The surface that this binder covers is mostly helical, with leucines and isoleucines set among polar and charged side chains and a loop at one edge. It belongs to a flagellar biosynthesis/type III secretory pathway chaperone from Garciella nitratireducens.

Target sequence: MELIDFLKKQKELLEDIKNCLEREKQVLIKGEGKNLLEIVKEKQDYISILNAIEKERNQSYPDLNLREMEKQGKLPFDIKKIGNELRSLSEKISILQQTNILLTKQSLEYINTLLFIFQGNEKSINLSYSPDGKLGSNINQDSSILDTSV

Starting design, a 93-residue minibinder: SLVRVDSVVKVGGDVYLVTVELDGDDTVTVEAYPEDADDGDREAEVDFDEDGDPDLIFVEAEPNADDDETVTVTFLILDDDLIKTYTVTITVN

Predicted starting complex, target first:
């Protein structure tokens, strides 16, 4: 596999991660938590593939240094072009991630409630759950910003 | 320390949402540590800056399948126009 092919694959995965972050942002804004876990698992899968591609790239191109290649006039144009595309995409992802971190902090009580619902663990507490996504018998969760519009 | 884990929220048996606070300095350094992080540590040092100009793109965490008191935090960075990942294990209690 050529260097450009590794970089193209990594760009595709960054585009997939960007899509996940955009969907995660909407879930956090609207309080529609039933899809949050699936989006997070999807991001983890893409990151795992990115890591595997990086390991293969490093094995095929040990000591790769694009900055040094450019100084020496040895940087192919297609590599320089995709490097610029990766930088632009990374900036967009960073902004989305920072936005989602802020939304997560503002919604921690809501997210903790969703995690509590989805945990089937030994620390389970008395919960009821309706098919509408409403929490059952207790209280502020029925009147909360927890999603009545599922 | 340049990266601190601000909060860890368990999303399910296998998933954590991790919020990290970056140092207020102009540089971000992230050193990847192996799985032997000390008990009680919620901080990691990771050095992003191998060539002086890395950008943090993304941070996420997942539980360690063999140890439910730790999480694995993965940093995605851009360094020398190359995508790189760094992984640390931290204690969440």
């Amino acid at each position: 596999m050529e260097l450009i092919d590794f970089l193209k694959k990594q760009k595709e995965l960054l585009e997939d991660i960007k899509n996940c972050l955009e969907r995660e942002k909407q879930v956090l804004i609207k309080g529609e938590g039933k899809n949050l876990l699936e989006i997070v698992k999807e991001k983890q899968d893409y990151i795992s593939i990115l890591n595997a591609i990086e390991k293969e790239r490093n094995q095929s191109y040990p000591d790769l240094n694009l900055r040094e290649m450019e100084k020496q006039g040895k940087l192919p144009f297609d590599i320089k072009k995709i490097g610029n595309e990766l930088r632009s995409l990374s900036e967009k992802i960073s902004i989305l991630q920072q936005t989602n971190i802020l939304l997560t902090k503002q919604s921690l009580e809501y997210i903790n409630t969703l995690l509590f619902i989805f945990q089937g663990n030994e620390k389970s507490i008395n919960l009821s759950y309706s098919p509408d996504g409403k929490l059952g018998s207790n209280i502020n969760q029925d009147s909360s910003i927890l999603d009545t519009s599922v | 320390s340049l990266v601190r884990v601000d909060s860890v929220v368990k999303v399910g048996g296998d998933v954590y949402l991790v919020t990290v606070e970056l140092d207020g300095d102009d540089t971000v350094t992230v050193e990847a540590y192996p799985e032997d992080a000390d008990d009680g540590d919620r901080e990691a040092e990771v050095d992003f800056d191998e060539d002086g100009d890395p950008d943090l793109i993304f941070v996420e965490a997942e539980p360690n399948a063999d140890d439910d008191e730790t999480v694995t935090v993965t940093f995605l960075i851009l360094d020398d126009d190359l995508i790189k990942t760094y992984t640390v294990t931290i204690t969440v209690n």

Every structure and binding outcome described here is computed rather than measured. Each step makes substitutions in the template, the best design so far. Substituted residues are always the binder's, and their contact partners the target's.

The first step is I57S/E60K/E62T/L78R. In the template, I57 lies against S90 and I93, both glutamates against Q44, and L78 against R87. Predicted binding falls sharply. No reliable complex emerges, so the cause is uncertain, though lost nonpolar contact and an arginine facing target R87 are plausible contributors.

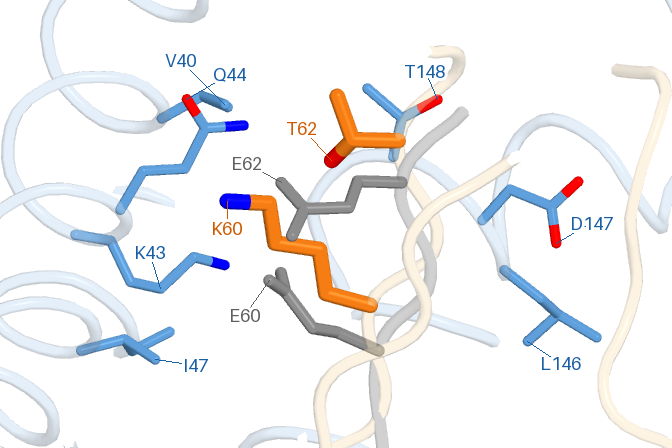
E60K/E62T near target K43, Q44 and I47, with old side chains gray, new ones orange and target residues blue. Throughout, dashed lines are the polar contacts of just the one model drawn; only those that persist from model to model count as bonds in the text.

In L56R/A61F/E62L/D80S, L56 and A61 start with backbone hydrogen bonds to S94 and Q44 respectively, E62 touches Q44, and D80 bonds to the backbone of L66 and R67. The set seems to hurt predicted binding badly. The binder cannot be placed with confidence; perhaps serine cannot replace the aspartate's hydrogen bonds.

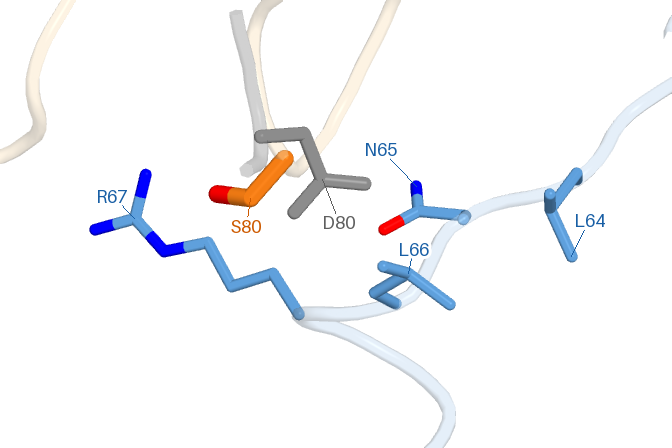
D80S laid onto the template's pose, beside target L66 and R67.

G12A/D81S alters two loops. G12 has no steady partner, while D81 touches G83 and forms a salt bridge with R87. If you make these substitutions, predicted binding stays put, and the template is kept. The binder shifts and S81 only grazes the target, suggesting that this bridge is dispensable.

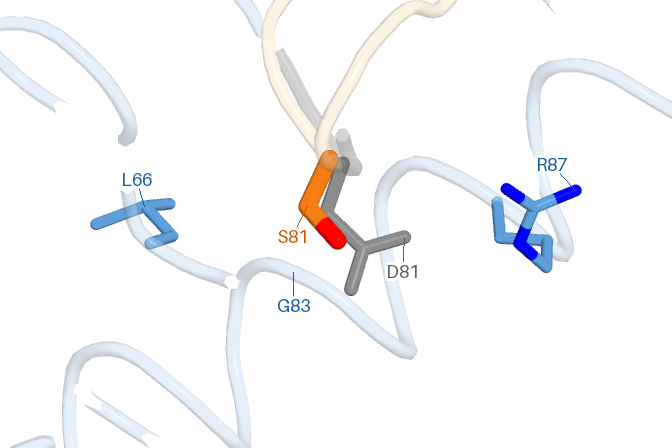
D81S with target L66, G83 and R87.

D51E/F58W/E62D/K84M includes F58, on strand 5, which sits among I17, L21, K43, I47 and Q97. The other three meet R67, Q44 and E54 respectively. With this set, the modelled hold loosens. W58 misses L21, and the backbone bonds from positions 51 and 61 disappear, although D62 bonds to Q44 and binder R42 pairs with E54. Tryptophan may fit the site less well, but its effect is not isolated.

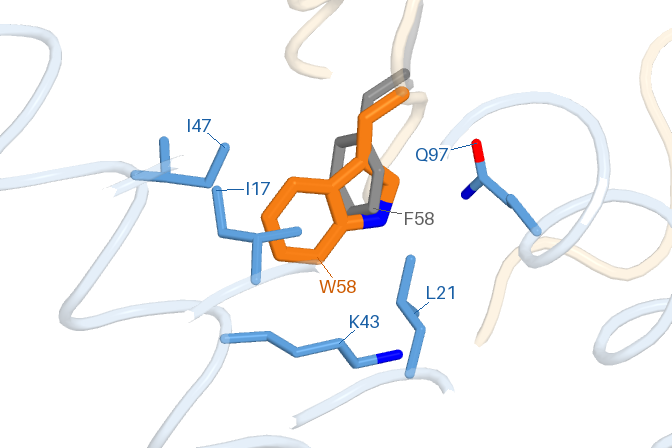
F58W among target I17, L21, K43, I47 and Q97.

V15P/T85V changes a valine without steady contacts and a strand 7 threonine that hydrogen-bonds to N51 and E54. The modelled variant is seemingly no different as a binder and is not adopted. V85 rests against L50 and N51, so nonpolar contact may offset the lost bonds.

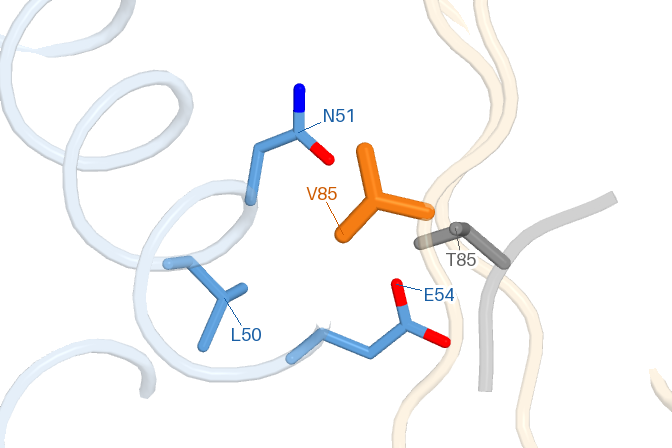
T85V beside target L50, N51 and E54.

In V11M/L17I/D80E/L82F, the first two positions lack steady partners, D80 holds the backbone of L66 and R67, and L82 lies against R57, L64 and L66. Predicted binding is far down on the template. There is no dependable pose to inspect, but larger side chains may crowd this target loop.

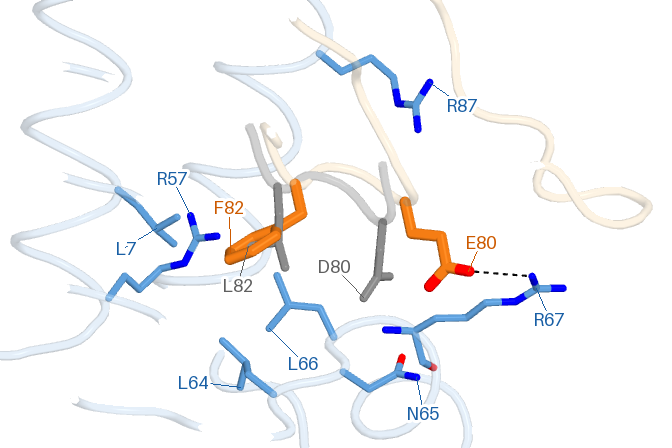
D80E/L82F near target R57, L64, L66 and R67.

T19D/I83Y pairs a position without steady contacts with I83, which touches L14 and makes a backbone bond to R57. The pair seems to hurt predicted binding. Y83 keeps both contacts and adds L86 and S90 as the binder shifts. Its bulk, or the new aspartate on strand 2, may cost more than these additions return.

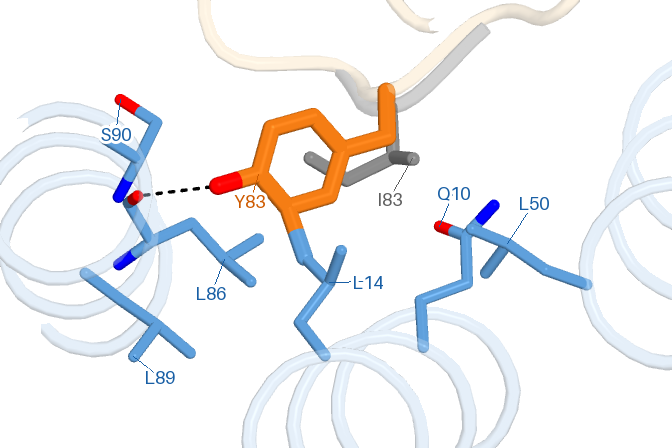
I83Y with target L14, L86 and S90.

A61W/D80K/L82F/T85V replaces residues that meet Q44 (A61), the L64–R67 loop (D80 and L82), and N51 and E54 (T85). If you make these changes, expected binding drops steeply. No trustworthy pose results. Since T85V was tolerated earlier, suspicion falls on the others, including a lysine placed near target R67.

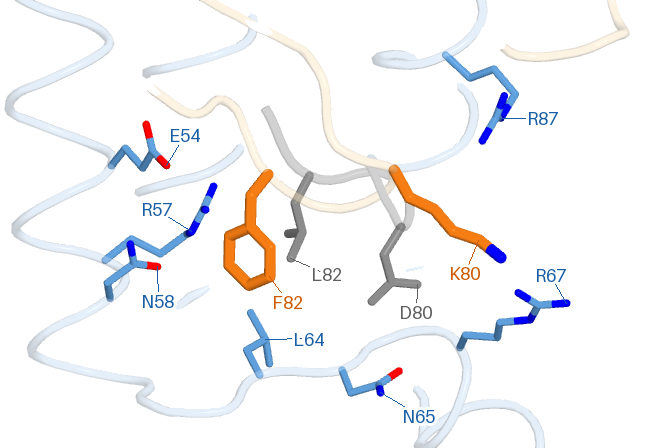
D80K/L82F laid onto the template's pose, near target R57, L64 and R67.

D55Y/I57E/F58H/A61S rewrites strand 5, where D55 pairs with R87, I57 and F58 cover target isoleucines, and A61 bonds to Q44. The predicted hold loosens greatly. The binder's placement becomes uncertain, plausibly because polar side chains now face a hydrophobic surface.

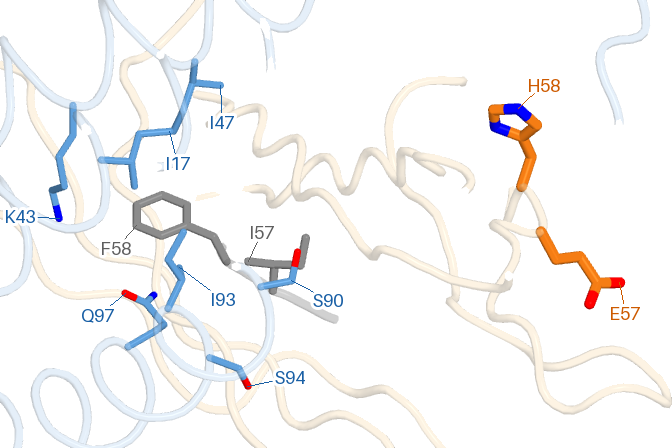
I57E/F58H laid onto the template's pose, among target I17, I47, I93 and Q97.

G12I/T19F/L82Y/I83Y enlarges two residues without steady partners, along with L82 at the target loop and I83 against L14. In the model, this variant is seemingly a much weaker binder. It finds no convincing pose; adjacent tyrosines may be too bulky, although the other substitutions could contribute.

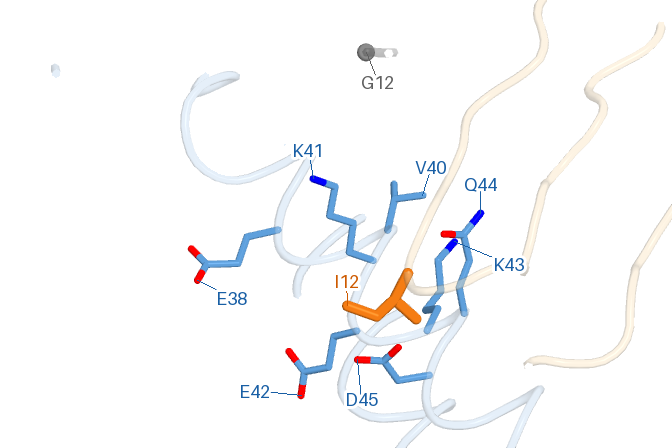
G12I laid onto the template's pose, with target V40, K43 and Q44.

In D6E/V8F/I57V/T85V, D6 on strand 1 initially only brushes K105, and V8 has no steady partner. I57 touches S90 and I93, and T85 bonds to N51 and E54. Predicted binding goes up, and this variant becomes the template. In a shifted pose, E6 forms a salt bridge with K105, touches I101 and makes a backbone bond to Q97, while F8 lies against I101, T104, K105 and L108. The valines keep their predecessors' neighbours, and V57 adds a backbone bond to S94. The longer acid and the aromatic ring probably help by extending the interface, though neither is tested alone.

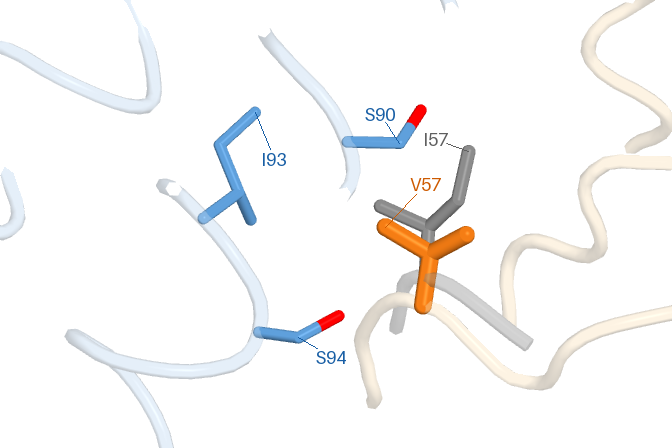
I57V beside target S90, I93 and S94.

L2N/V15L acts on this new template, in which L2 touches S94 and V15, on strand 2, reaches L146. The pair seems to help predicted binding and is carried forward. N2 has no steady contact, while L15 spans L108 and L146. The leucine's longer nonpolar reach is a likely reason, but N2 may share the credit.

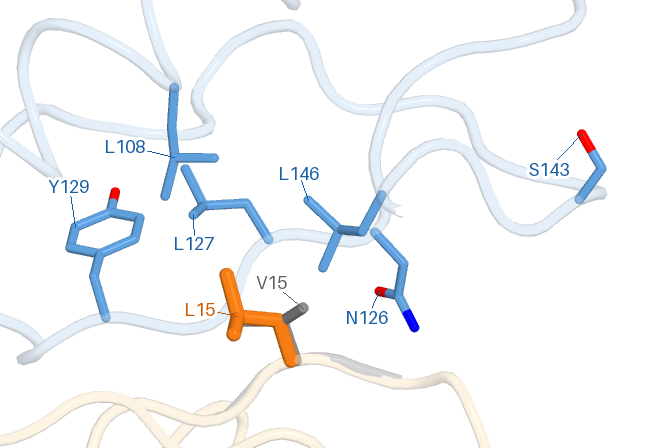
V15L with target L108, L127 and L146.

E6D/D51E/F58M/L82H changes the partner of K105, a loop residue grazing R67, the ring among the target's isoleucines, and the leucine against L64 and L66. If you make this set, computed binding goes down. D6 loses the salt bridge, M58 loses L21 and K43, and H82 turns to E54 and R57. Shorter reach and poorer hydrophobic cover could both be responsible.

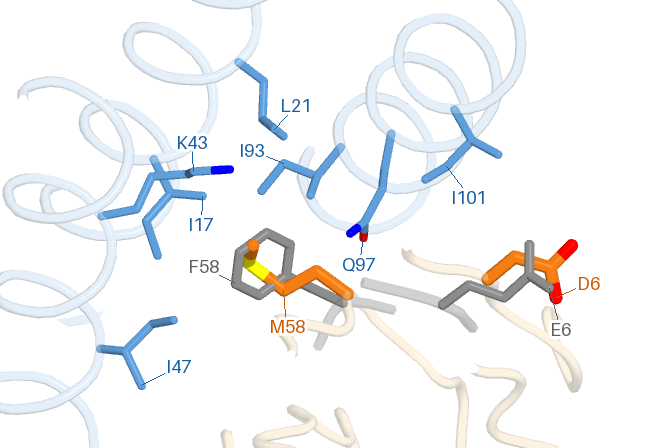
E6D/F58M with target I17, L21, I47, Q97 and I101.

V5L/L76I exchanges similar side chains: V5 has no steady partner, and L76, on strand 6, touches L50. With this pair, the modelled hold loosens greatly. I76 still meets L50 and L5 gains nothing, so local contacts do not explain the loss. The binder does shift, drawing E6 and F8 away from target I101.

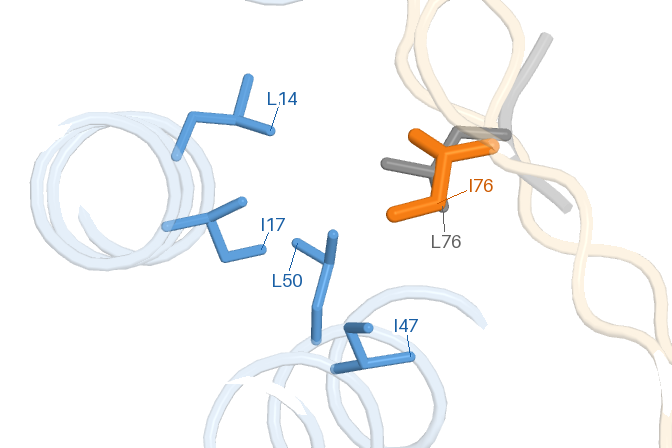
L76I near target L14, I47 and L50.

In L15I/G52D/E60L/D81G, L15 starts against L108 and L146, G52 grazes R67, E60 pairs with K43 and bonds to Q44, and D81 pairs with R87. The modelled variant is seemingly a far weaker binder. D52 gains a salt bridge to R67, but I15 leaves both leucines, and the bridges from positions 6, 60 and 81 vanish. These scattered losses probably outweigh the gains.

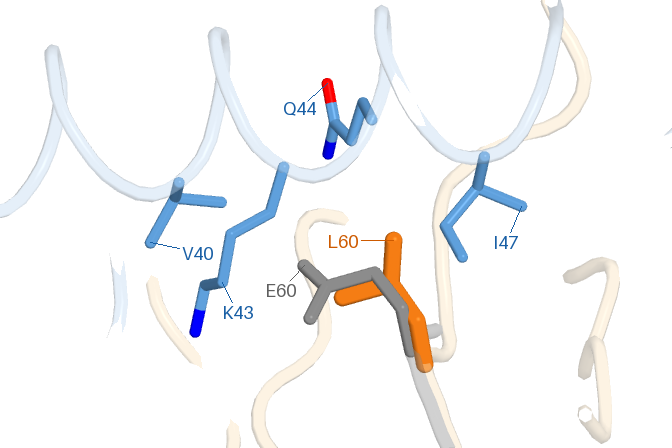
E60L beside target V40, K43, Q44 and I47.

L17Q/E60V replaces a strand 2 leucine that skims K105 and S128, and the glutamate that engages K43 and Q44. Predicted binding is far below the template's. V60 still touches Q44 and I47 but cannot make the glutamate's polar bonds, and E6 loses its partners as the binder moves. The acid at 60 may help set the pose, though Q17 could also disturb the strand.

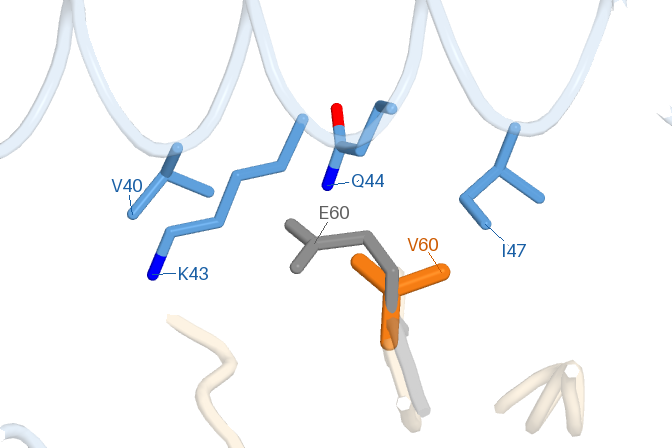
E60V beside target V40, K43, Q44 and I47.

The best design carries L2N/D6E/V8F/V15L/I57V/T85V and is predicted to bind far better than the start.

Final sequence: SNVRVESFVKVGGDLYLVTVELDGDDTVTVEAYPEDADDGDREAEVDFDEDGDPDLVFVEAEPNADDDETVTVTFLILDDDLIKVYTVTITVN

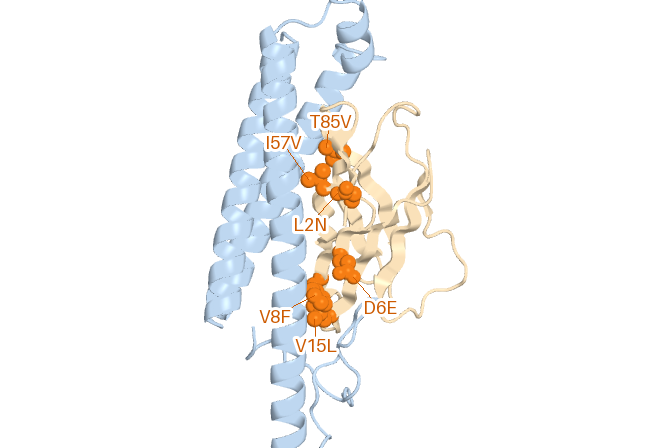
The final complex, target pale blue and binder pale orange, with side chains that differ from the start as orange spheres.

The predictions favor a hydrophobic centre on strand 5, with phenylalanine at 58 among target I17, L21, I47 and I93, and a branched aliphatic residue at 57. They favor extending this surface with F8 and L15 toward target I101, L108 and L146. Around it, acids suit the target's basic residues: glutamate at 6 for K105, glutamate at 60 for K43, and aspartate at 80 for R67 and the nearby backbone. Positions 82 and 83 fare best as leucine and isoleucine, while 81 and 85 tolerate some change.

The models disfavor variants with polar residues at 57 and 58, aromatic rings at 82 or 83, replacement of those three acids, or shifts that pull strand 1 off its target helix. Because substitutions always come in groups here, each single-position preference remains an inference.